The target is Protein NO VEIN C-terminal domain-containing protein, from Hyphomicrobiales.

Target sequence: MLYGTLEYAYAQPFADSLVRALDFRAWVIGQTKFSALAGTARLLHEEMRARRSRGAATWWRSHFTERCRCEGCRGQETDVLAVFEAENGARFALHVEVKGPTDRFPARRDQAANYGIRASCWAKSAPKAVVPHGDAATMLLCSASKLAEYATHLPKFGSVITFEAIAGRWPDATAPGVMNLRDASIP

Starting minibinder sequence: SVKKQIKDVKEGLAIARSKAIKTRKEKKKAGPSPGSGELEAEINQLKRLIILLIKALPKAIKKMQ

Every structure and binding effect described here is computed, not measured.

Trial 1. What happens when the binder's glycine 12 goes to phenylalanine and lysine 19 to tryptophan?

Result: A large predicted loss, with no reliable placement on the target. Gly12, in the first helix, lies just off the target's Ala151, Thr152 and Pro155, where a ring may not fit. Tryptophan also replaces the lysine that hydrogen-bonds to the Pro155 backbone, so either substitution could be responsible.

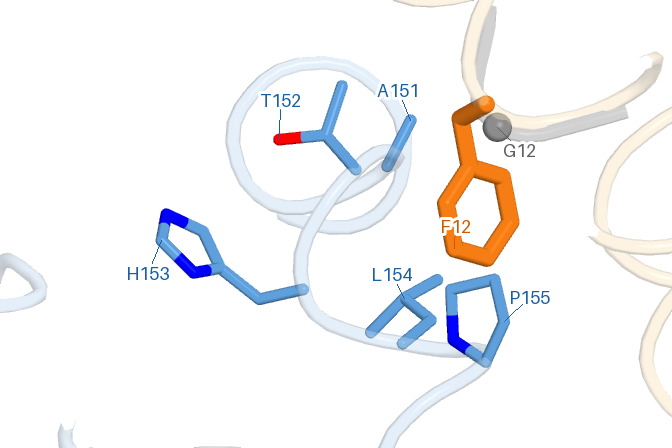
Glycine 12 to phenylalanine near the target's Ala151, Thr152 and Pro155, with the old side chain gray, the new one orange and target residues blue. These views use one predicted model apiece and draw its polar contacts as dashes; a bond that most other predictions lack is treated as absent in the text.

Trial 2. How does the binder fare with glutamate 11 to glutamine and leucine 52 to tyrosine?

Result: The predicted loss is large, and the pose becomes uncertain. In the baseline, Glu11 rests against the target's Thr152, while Leu52, in the second helix, meets its Leu147 and Val160. That greasy patch may suit leucine better than a bulky, polar-tipped ring, though the pair is untested separately.

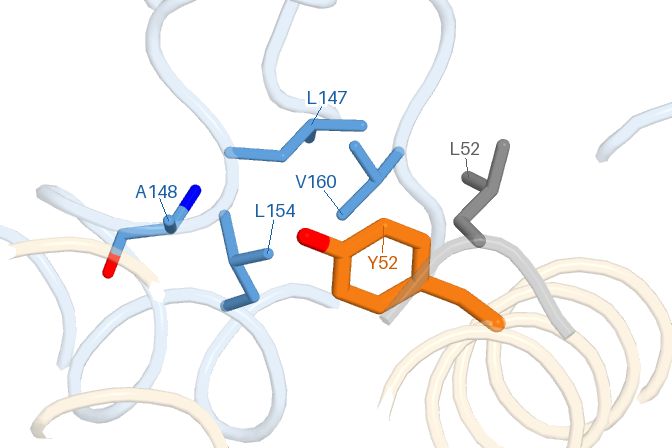
Leucine 52 to tyrosine beside the target's Leu147 and Val160.

Trial 3. What comes of glutamine 45 to isoleucine?

Result: A predicted gain, making this the baseline. Gln45 hydrogen-bonds to the backbone of the target's Gln31; isoleucine instead nestles against Leu154, Pro155, Ser159 and Val160. Covering this largely nonpolar surface probably outweighs the lost bond. The binder also shifts, its Lys19 and Gly37 forming hydrogen bonds to the backbone of the target's Phe157 and Lys33, respectively.

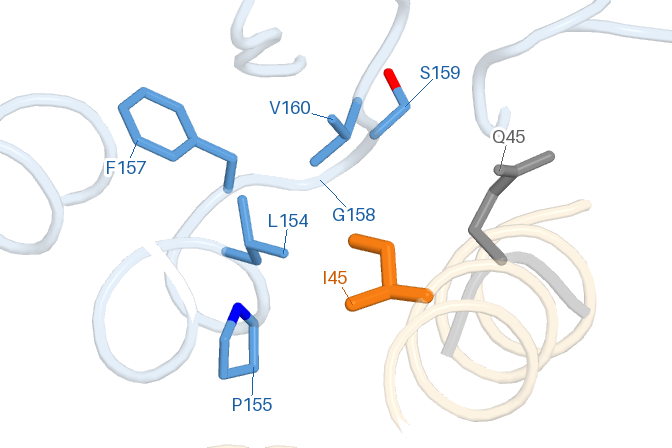
Glutamine 45 to isoleucine among the target's Leu154, Pro155, Ser159 and Val160.

Trial 4. What follows from valine 9 to leucine with lysine 59 to valine?

Result: A large loss is predicted, with no dependable pose. Val9 sits against the target's Ala151, where a longer side chain might crowd the helices. Lys59 has no lasting target contact, but valine favors helices less than lysine and could unsettle the binder itself.

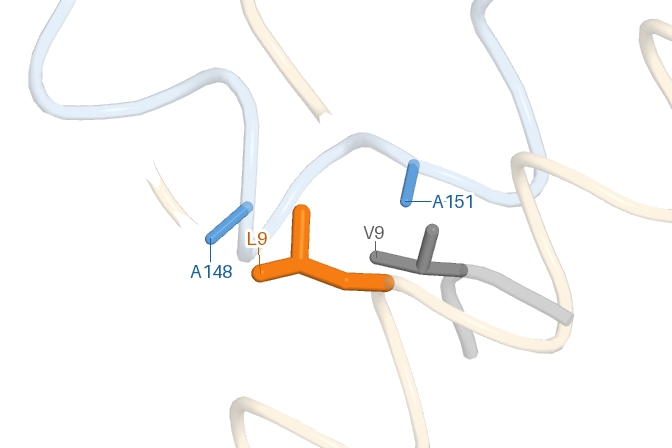
Valine 9 to leucine by the target's Ala148 and Ala151.

Trial 5. What is the effect of aspartate 8 to histidine and glutamate 38 to glutamine?

Result: A large predicted loss. His8 only grazes the target's Ala151 and Thr152, as aspartate does, plus Ala148 and Glu149. Gln38 keeps glutamate's contact with the target's Lys33, though without a complementary charge, and binder Leu52 leaves the target's Ala148. These small differences do not readily explain so steep a fall.

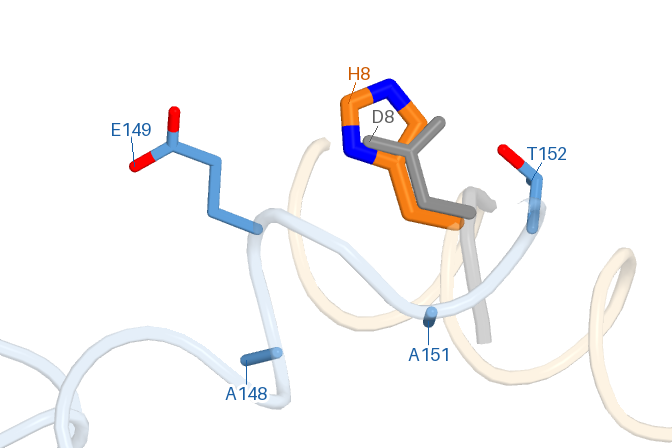
Aspartate 8 to histidine near the target's Ala148, Glu149, Ala151 and Thr152.

Trial 6. How about glycine 12 to isoleucine, isoleucine 15 to tyrosine and lysine 59 to isoleucine?

Result: This brings a large predicted loss and no trustworthy pose. Ile15 leans on the target's Pro155, and Gly12 lies close to the same ring. Enlarging both could hold the first helix away from the target, although the substitution at 59 may contribute.

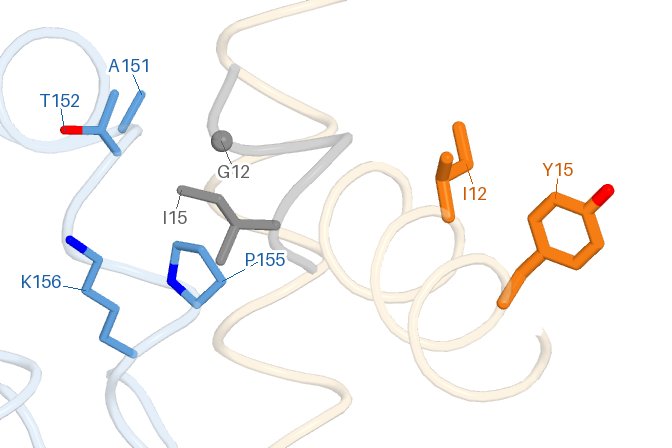
Isoleucine 15 to tyrosine and glycine 12 to isoleucine by the target's Ala151, Thr152, Pro155 and Lys156.

Trial 7. What does glycine 12 to isoleucine do alongside lysine 59 to valine?

Result: The predicted loss is large, and the binder finds no settled position even with Ile15 intact. Crowding at 12, opposite the target's Ala151, Thr152 and Pro155, fits each variant tried there. Yet valine at 59 also appears in trial 4, so glycine's importance remains an inference.

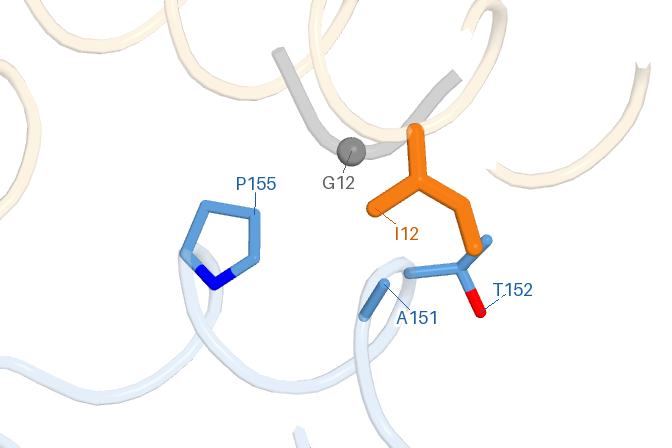
Glycine 12 to isoleucine facing the target's Ala151, Thr152 and Pro155.

Trial 8. What happens with leucine 49 to glutamate and leucine 52 to tyrosine?

Result: A large predicted loss, leaving the pose unresolved. In the baseline, Leu49 touches the target's Ala151, and Leu52 its Leu147 and Ala148. Burying a carboxylate against such nonpolar surface is usually costly, and tyrosine may add a poor fit.

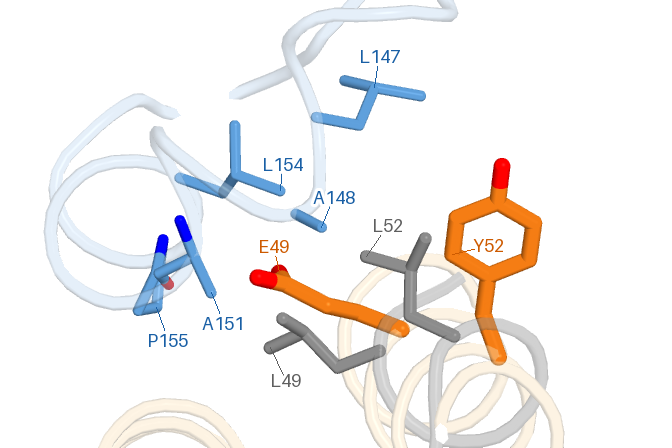
Leucine 49 to glutamate and leucine 52 to tyrosine near the target's Leu147, Ala148 and Ala151.

Trial 9. How do aspartate 8 to valine and isoleucine 45 to tryptophan compare with the baseline?

Result: They give a predicted loss. Val8 merely skims the target. Trp45 hydrogen-bonds to the backbone of the target's Phe157 and lies against Gly158, Ser159 and Val160, but gives up isoleucine's contacts with Leu154 and Pro155. The hydrogen bonds from binder Lys19 to Phe157 and Gly37 to Lys33 also disappear, suggesting that the larger ring may disturb the surrounding fit.

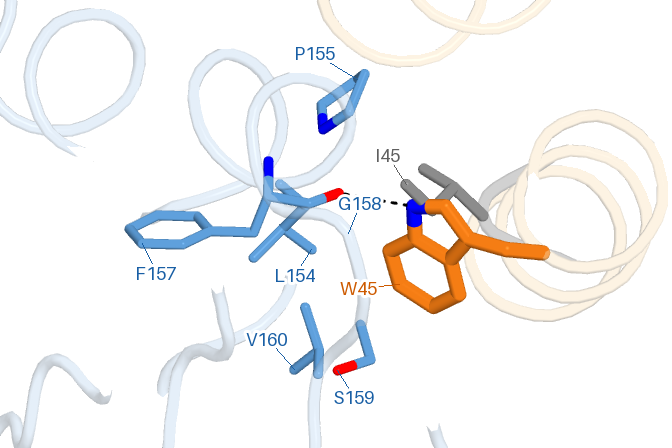
Isoleucine 45 to tryptophan beside the target's Phe157, Gly158, Ser159 and Val160.

Trial 10. What does glutamate 38 to lysine do?

Result: On this baseline, a large predicted loss with no credible pose. Glu38 lies against the target's Lys33, so the substitution puts one positive charge near another. Repulsion is possible in this particular arrangement, but there are no dependable new contacts to confirm it.

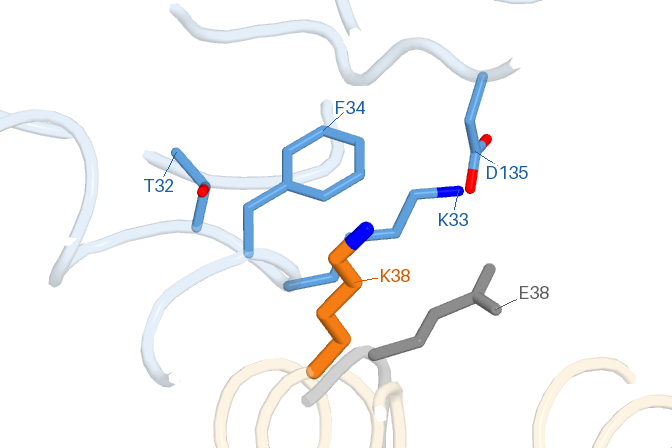
Glutamate 38 to lysine near the target's Lys33, Phe34 and Asp135.

Trial 11. What comes of arginine 17 to lysine and alanine 20 to leucine?

Result: There is a predicted gain, and both substitutions enter the baseline. Neither position holds a target contact before or after, so the effect is presumably indirect. The binder shifts, bringing its Gln5, Asp8 and Val9 against the target's Glu149, Thr152 and Ala148, respectively. Binder Ala16 leaves Pro155, and the hydrogen bonds to Phe157 and Lys33 lapse.

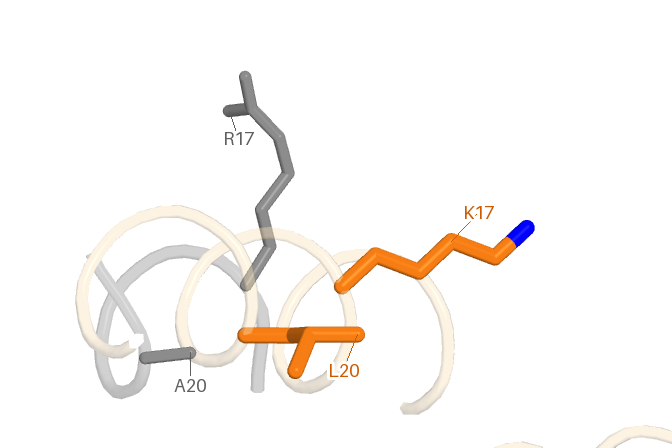
Arginine 17 to lysine and alanine 20 to leucine, with no target residue close enough to be drawn.

Trial 12. How does the design respond to proline 34 to lysine and leucine 52 to methionine?

Result: No real change is predicted, so the baseline stays. Binder position 34, in the loop, has no steady target contact either way. Met52 keeps leucine's contact with the target's Leu147 and also reaches Val160, suggesting that a flexible nonpolar chain is tolerated here.

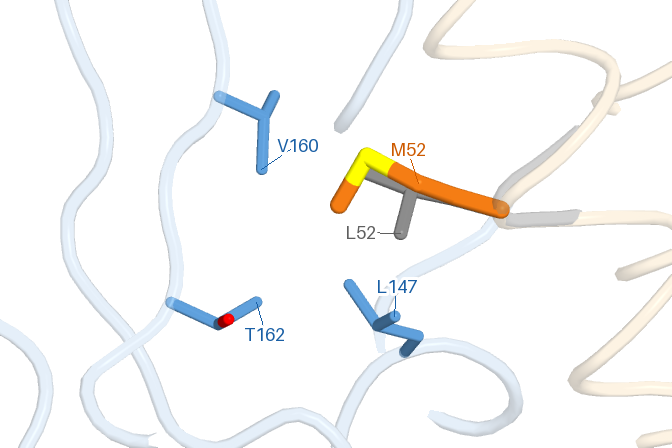
Leucine 52 to methionine beside the target's Leu147 and Val160.

Trial 13. What about glutamate 11 to aspartate, glutamate 42 to isoleucine and arginine 48 to tyrosine?

Result: A predicted loss. The shorter Asp11 scarcely reaches the target's Thr152, and Ile42 loses glutamate's light touch on Lys33. Tyr48 trades arginine's hydrogen bond to the target's Gln31 backbone for contact with Leu147 and Val160. The pose shifts, and binder Gln5 and Val9 leave the target's Glu149 and Ala148. The added nonpolar contact apparently does not compensate.

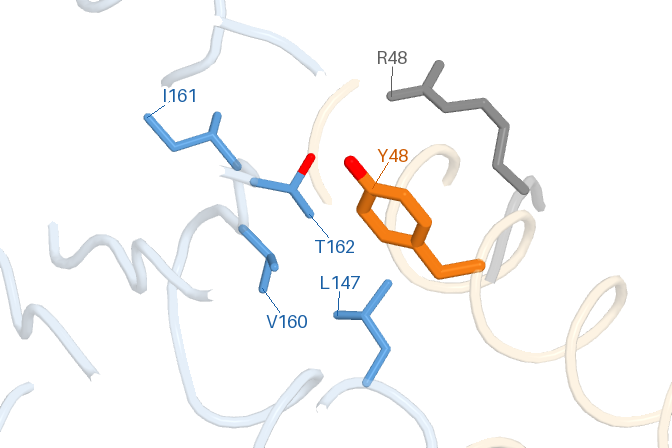
Arginine 48 to tyrosine by the target's Leu147 and Val160.

Trial 14. What follows from glutamate 38 to aspartate, arginine 48 to aspartate and leucine 52 to tryptophan?

Result: The predicted loss is large, and no pose is convincing. Asp38 retains a negative charge that, in this baseline, lies near the target's Asp135. Asp48 is probably unable to replace arginine's hydrogen bond to the target's Gln31 backbone, and Trp52 may be too bulky beside Leu147. Any of these could matter.

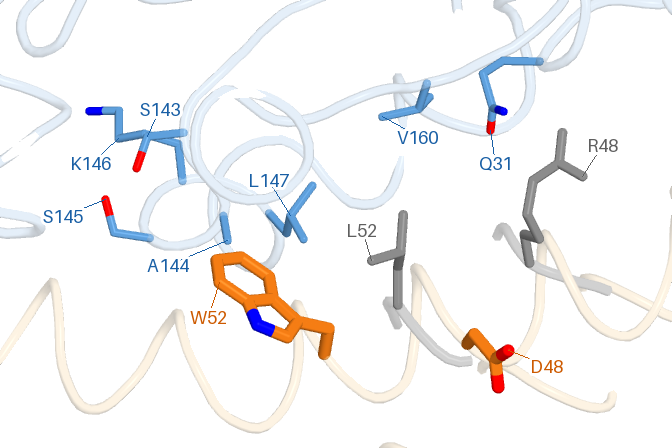
Arginine 48 to aspartate and leucine 52 to tryptophan near the target's Gln31, Leu147 and Val160.

Trial 15. What happens with lysine 27 to histidine, glutamate 38 to lysine and proline 58 to alanine?

Result: A predicted gain, and all three are kept. Where Glu38 faces a like charge on the target's Asp135, Lys38 forms a salt bridge and also lies against Lys33 and Phe34. Binder Ala16 regains the target's Pro155, while Arg48 loses its hydrogen bond. Positions 27 and 58 have no steady target contacts, though removing proline may stabilize the second helix. Since Lys38 alone gives a large predicted loss in trial 10, its value seems to depend on the altered baseline or its companions.

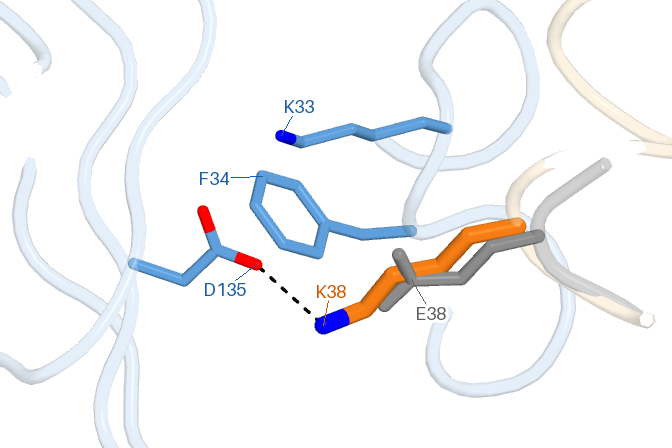
Glutamate 38 to lysine with the target's Lys33, Phe34 and Asp135.

The best design overall combines the substitutions of trials 3, 11 and 15, for a large predicted gain over the start and a confidently modelled interface.

Final sequence: SVKKQIKDVKEGLAIAKSKLIKTRKEHKKAGPSPGSGKLEAEINILKRLIILLIKALAKAIKKMQ

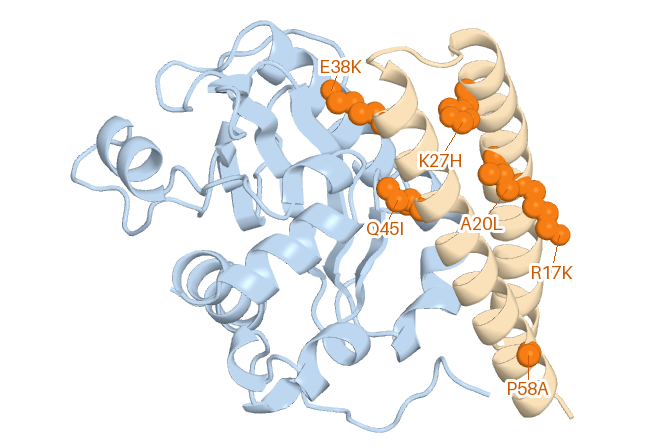
The final complex, target pale blue and binder pale orange, with side chains that differ from the start as orange spheres.

What does this target want from a binder? The predictions favor medium-sized nonpolar side chains along the second helix. Isoleucine at 45 has the clearest support, ending against the target's Gln31, Thr32 and Ser159. Leu49 covers the target's Leu154 and Pro155, Leu53 meets Ala151, and Leu52 meets Leu147, where methionine also seems acceptable.

On the first helix, they favor compact Val9 against the target's Ala148 and Ala151, glycine at 12, and Glu11 long enough to reach Thr152. Binder Ile15 and Ala16 rest on the target's Pro155, with Lys19 hydrogen-bonding to its backbone. Lysine at 38 can pair with the target's Asp135, but is favored only in the final setting, which includes the noncontacting Lys17, Leu20, His27 and Ala58.

The predictions argue against bulk at 12, large rings at 45 or 52, a negative charge at 49, and replacing Arg48 or Lys59. These cautions all come from combined substitutions, so none is established for a single position.